The starting design is an 85-residue minibinder against methylated-DNA--protein-cysteine methyltransferase, a DNA repair protein.

Target: MIYTAHYTSPLGGITLASDGIALTGLYFDGETGCPPCDAAHKKDLPVFGEVVKWLDLYFAGKEPDFMPTLNPTGTSFQMSVWAILRAIPFGETTTYGAIAKQLEKDTGRRMSAQAVGGAVGRNPISILIPCHRVIGANGSLTGYAGGLDKKEYLLELEGII

Starting binder: MTEREKKILDILVKKGILKFGYDPDKMSEEELEENMKRLGKFLFENGDVPFEEGGEIFSAEEIEDVVIDMHNRFLDVLEERKRKR

Structure prediction before any mutation:
């Protein structure tokens, strides 16, 4: 069962999704992957309250000192990439290549930046899993599921650019 | 290469995700680069969708593993050719 709530942000509307206990999705309105309205139940859940508090602090330019419970689901590869994304500190960036090298070190499997980019782009929990903090080797923003204007905003908010 | 992996590659060709087959030794550098872009785009846009063909179901994880391995093989061939120029 999928539960949803809505949050109004400086970047527009955000849909939050939960399994009842953990946050499973955070989507900008109209983003691919957002649960259909007719398949979801709007409900006030404790996890949504924590995410709202987190987002309020974040959009005020502050680094929250807590983290709501997250439960992103995907392939084993996707989840390993998302785990690395969660470790990128507020106000810092990494590259697709650096993530690929870390995965090669951890798994012994050759890994390309392009394969990592695929998994980064499938991140179901925008902002809290900070895929916006991943940039190209030349400093280019490359892509973001909500659009490059949103990625640029988030990076400016964090003081990176 | 397993028969199951070969079936996945055949489906990728059939769906237009791969062009020029999947034998990198039969591709130009330009064709290798094109196929690498196509595989990267597939992972970005559709990497969590299973295939169903002829009563068989191929999981998104199986497909992803094959796509990553093929991308790496194309990259290896392309890099080797560029070093020899």

All structures and binding outcomes here are computed, not measured. Target residues are always marked as such; the rest are the binder's.

Helix 3 supplies most of the interface, running from target T75, S76 and F77 to salt bridges with target R109 and R110. On helix 2, L43 rests on target A115 and F44 on target G118 and G121. In the connecting loop, D48 pairs with target R122. This design begins as the current lead.

## Trial 1

Do G40->V and F44->R leave binding unchanged?

Prediction: No, binding rises sharply. G40 has no steady contact, whereas V40 reaches target Q114. R44 trades the ring's packing against target G118 and G121 for a hydrogen bond to the backbone of target G117. Either replacement could be responsible, and both carry forward.

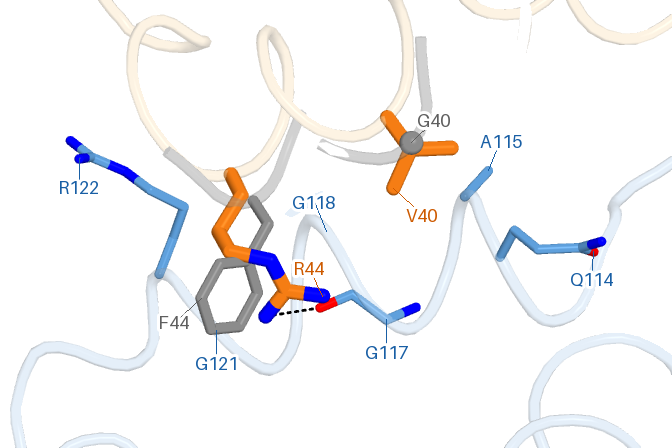
G40->V and F44->R, with old side chains gray, new ones orange, and target residues including Q114, G117 and G118 blue. Each close-up shows one of several predicted models, with close polar atoms joined by dashes; only those that persist from model to model count as bonds in the text.

## Trial 2

Is the variant with E45->K and D65->K worse at binding than the current lead?

Prediction: Yes, worse, so both are dropped. Position 45 keeps its backbone hydrogen bond to target R122, but on helix 3, K65 loses the salt bridge and hydrogen bond to target R109. Placing lysine beside another positive charge is a plausible cause.

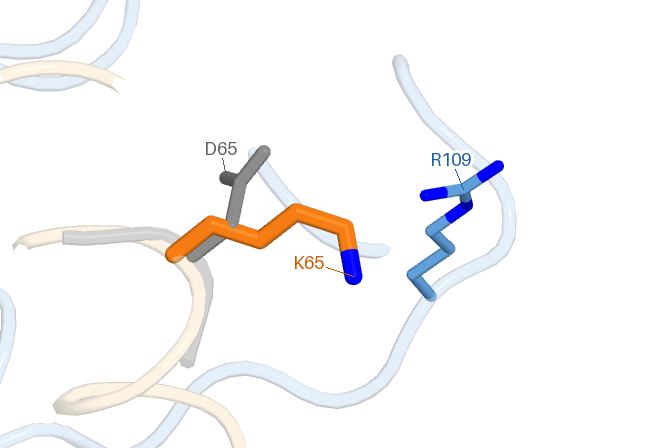
D65->K beside target R109.

## Trial 3

Which word fits binding after E64->D: stronger or weaker?

Prediction: Stronger, and D64 is kept. This shorter acid on helix 3 still hydrogen-bonds to target T75 but leaves target F77, while R44 loses its bond to target G117. These losses do not explain the gain.

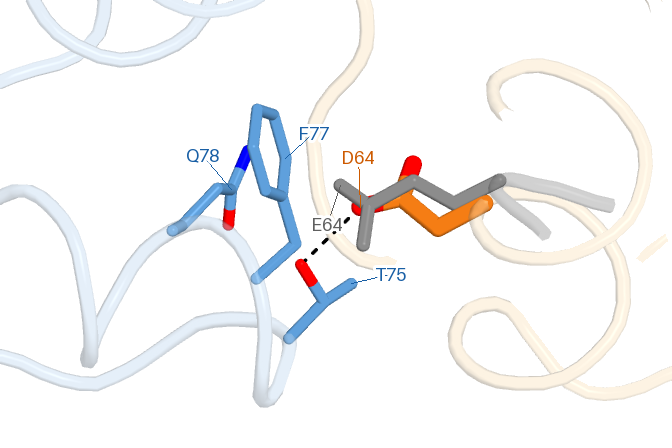
E64->D with target T75, F77 and Q78.

## Trial 4

Does binding get worse or better with R44->Y and D64->E?

Prediction: Much worse, most likely, and the current lead stands. Y44 lies against target G118 and G121, as phenylalanine did, and E64 regains target F77. Undoing the favorable aspartate probably costs something; the tyrosine's share cannot be separated.

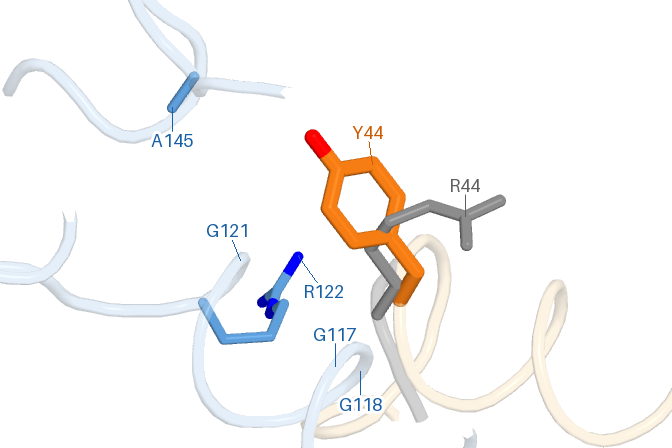
R44->Y near target G117, G118, G121 and R122.

## Trial 5

Does the variant with E45->D and D48->Y outperform the current lead?

Prediction: No, they bind about alike, and neither replacement is kept. Position 45 only grazes target R122 with either acid. In the loop, Y48 settles against target T73, G74 and T75, which aspartate merely brushes, yet the added contact brings no net benefit.

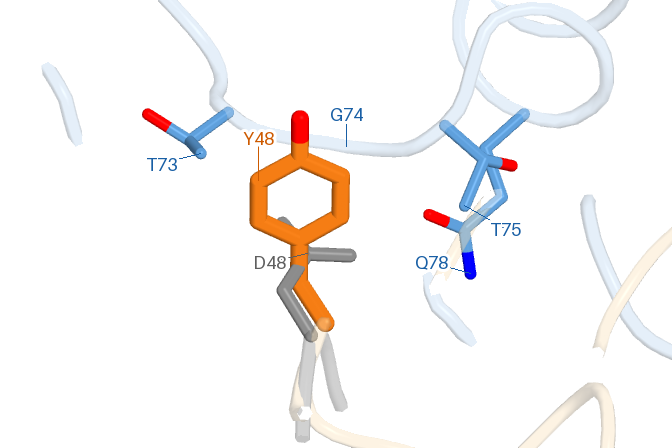
D48->Y with target T73, G74, T75 and Q78.

## Trial 6

If the budget covers only improved binding, does E45->D with E61->D qualify?

Prediction: It qualifies; binding goes up, and both carry forward. On helix 3, D61 preserves the hydrogen bonds to target S76 and its backbone, while D45 remains marginal. Elsewhere, L43 gains target F77 and Q78, and R44 gains target R122, though I68 and L75 ease off target R109 and R110. The shorter acids may let helix 2 sit more snugly.

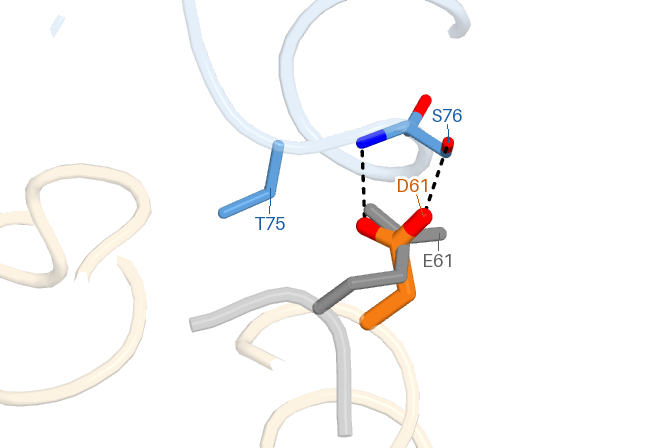
E61->D beside target T75 and S76.

## Trial 7

Do D48->N and V49->S leave binding unchanged?

Prediction: Yes, essentially unchanged, so the current lead stays. N48 meets target G74 just as aspartate does, and its loop neighbor at 49 has no lasting target contact in either form.

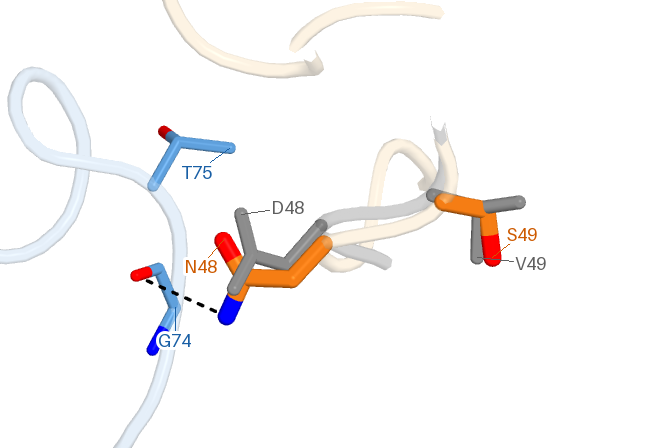
D48->N and V49->S near target G74 and T75.

## Trial 8

Is the variant with L43->N and D48->L worse at binding than the current lead?

Prediction: Yes, far worse, and it is set aside. L43 nestles against target F77 and A115 and makes a backbone hydrogen bond to target Q78; polar N43 hardly engages them. Since L48 still meets target G74, losing the nonpolar side chain at 43 seems the likelier cause.

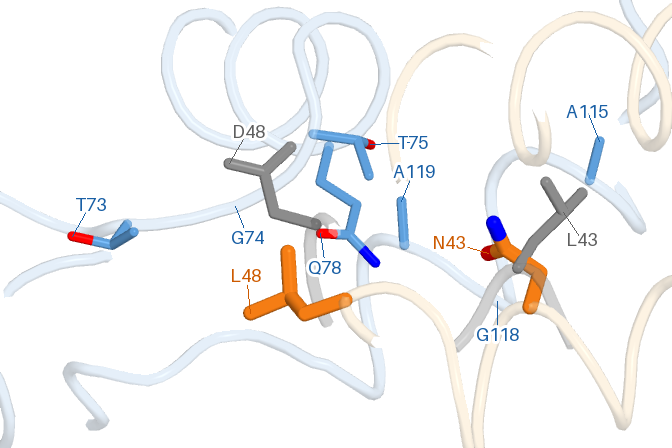
L43->N and D48->L with target G74, Q78 and A115.

## Trial 9

Which describes binding with D48->N and M70->L: stronger or weaker?

Prediction: Stronger, and both join the current lead. N48 contacts target T75 as well as target G74. Position 70, on helix 3, has no steady target contact before or after. Because D48->N brought no gain alongside V49->S, L70 may help indirectly, but nothing isolates it.

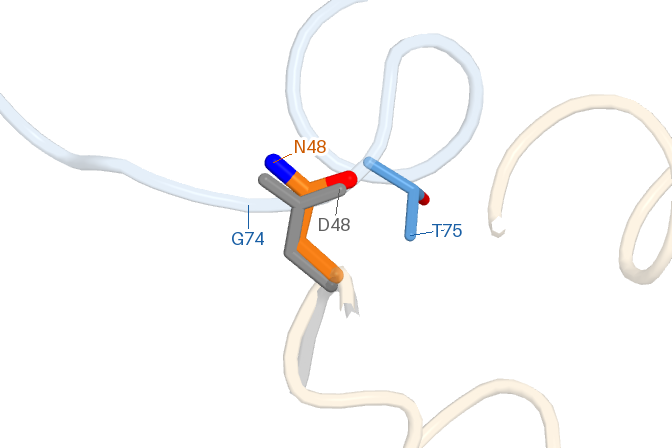
D48->N beside target G74 and T75.

## Trial 10

Does binding get worse or better with G47->Q and D64->S?

Prediction: Most likely far worse, so neither stays. Loop position 47 skims target R122 either way. S64 gives up aspartate's hydrogen bond and packing with target T75, and N46 and N48 also lose that threonine, suggesting that this whole patch loosens.

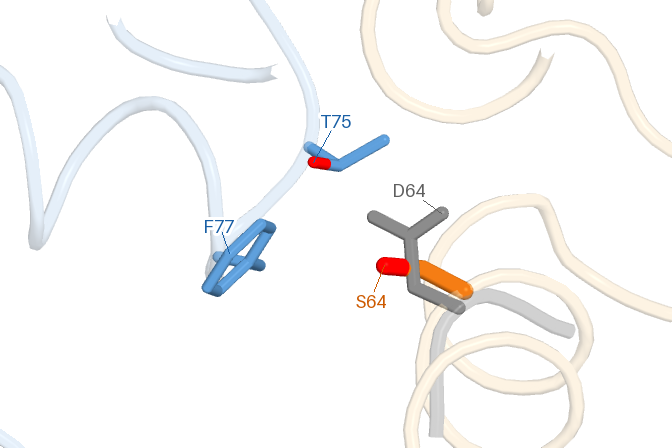
D64->S with target T75 and F77.

## Trial 11

Does the variant with D45->E and D61->K outperform the current lead at binding?

Prediction: No, it falls far short and is dropped. The complex cannot be modelled reliably, so its new contacts are unknown. E45 was tolerated earlier, which casts suspicion on lysine: it cannot accept hydrogen bonds from target S76 as D61 can.

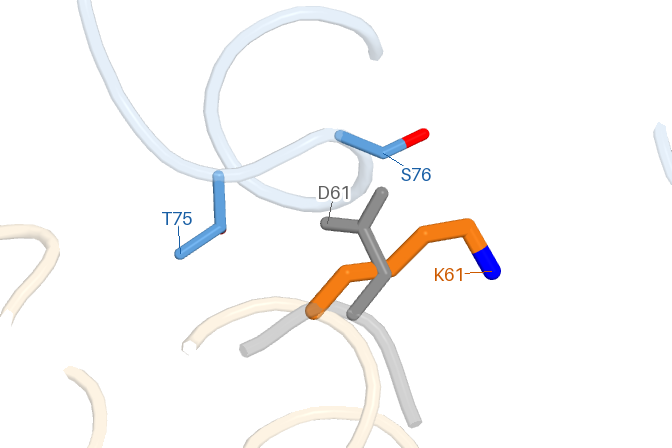
D61->K near target T75 and S76.

## Trial 12

With room only for better binders, does L43->A with D64->S qualify?

Prediction: It doesn't; binding drops steeply. Small A43 loses leucine's hold on target F77 and A115, and S64 touches target T75 without the hydrogen bond. Both losses may matter, and a new bond from N48 to target Q78 does not compensate.

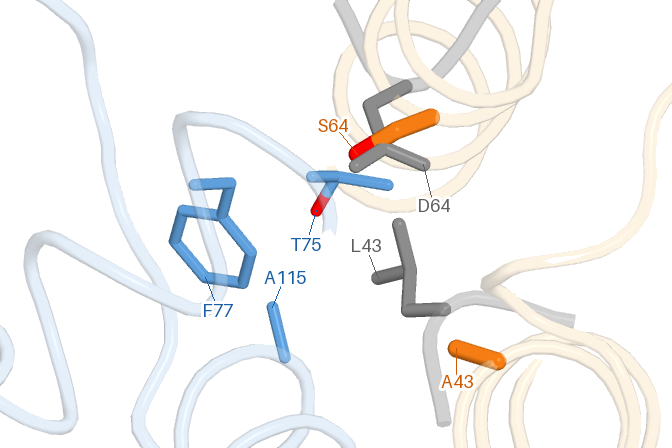
L43->A and D64->S with target T75, F77 and A115.

## Trial 13

Do A60->D and D61->A leave binding unchanged?

Prediction: No, binding goes down, and the current lead holds. D60 makes firmer contact with target T75 than alanine does, but A61 forfeits the hydrogen bonds to target S76. An acid one step earlier on helix 3 apparently cannot substitute.

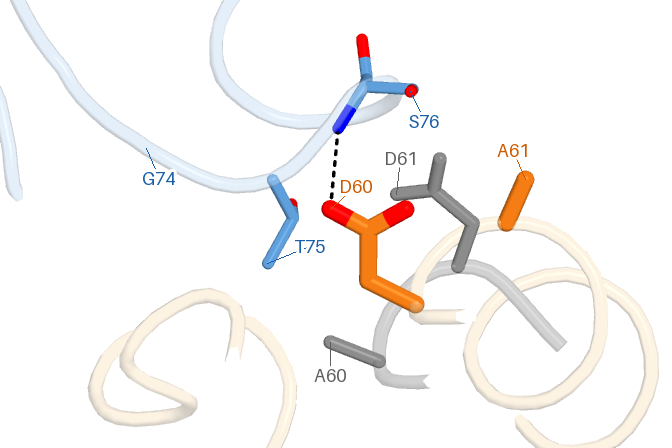
A60->D and D61->A near target G74, T75 and S76.

## Trial 14

Is the variant with D45->K and H71->Q worse at binding than the current lead?

Prediction: Yes, much worse, and both are discarded. Position 45 stays at the fringe of target R122. On helix 3, Q71 loses histidine's hydrogen bond to target S112 and its fit against target Q114. That may explain the drop, although lysine near an arginine could contribute.

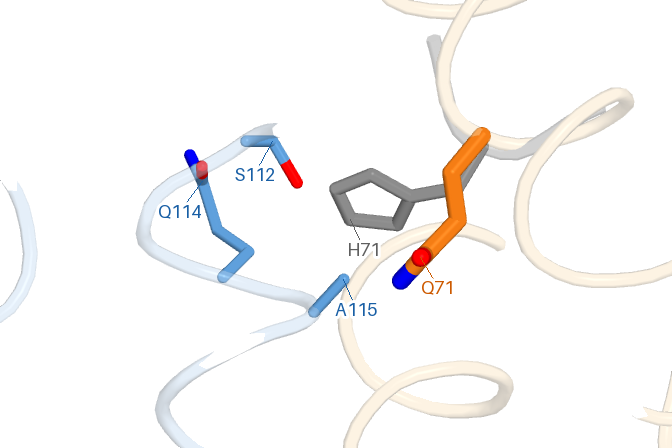
H71->Q with target S112, Q114 and A115.

## Trial 15

Is binding stronger or weaker with L75->Y?

Prediction: Neither; it is about equal, and leucine stays. Late in helix 3, both side chains only brush target R110, so the larger ring seems to find little to grip.

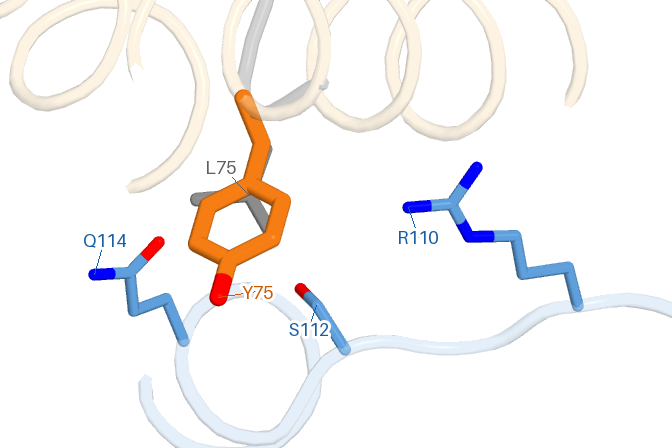
L75->Y near target R110, S112 and Q114.

## The resulting design

The best design overall carries G40->V, F44->R, E45->D, D48->N, E61->D, E64->D and M70->L. It is predicted to bind far better than the start, with a confidently modelled interface.

Final binder: MTEREKKILDILVKKGILKFGYDPDKMSEEELEENMKRLVKFLRDNGNVPFEEGGEIFSADEIDDVVIDLHNRFLDVLEERKRKR

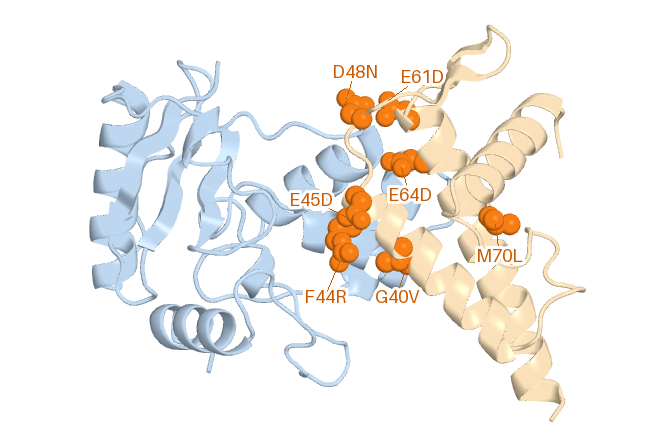
The final complex, with the target pale blue, the binder pale orange and side chains that differ from the start as orange spheres.

## What does this target want from a binder?

The predictions favor short acids at 61 and 64, hydrogen-bonded to target S76 and T75, leucine at 43 against target F77 and A115, and histidine at 71 by target S112 and Q114. They also favor V40 and R44 as a pair, covering target Q114, G118, G121 and R122.

The modelled interface retains D65 and D69 opposite target R109, N72 and D76 at target R110, and nonpolar I68 against target F77 and M111. Loop asparagines 46 and 48 rest on target T75.

The predictions discourage lysine at 61 or 65, alanine at 61, serine at 64, alanine or asparagine at 43, and glutamine at 71, though each appears only alongside another replacement. Tyrosine at 44, 48 or 75 yields no improved variant, so extra bulk and extra contact alone are poor guides to predicted binding.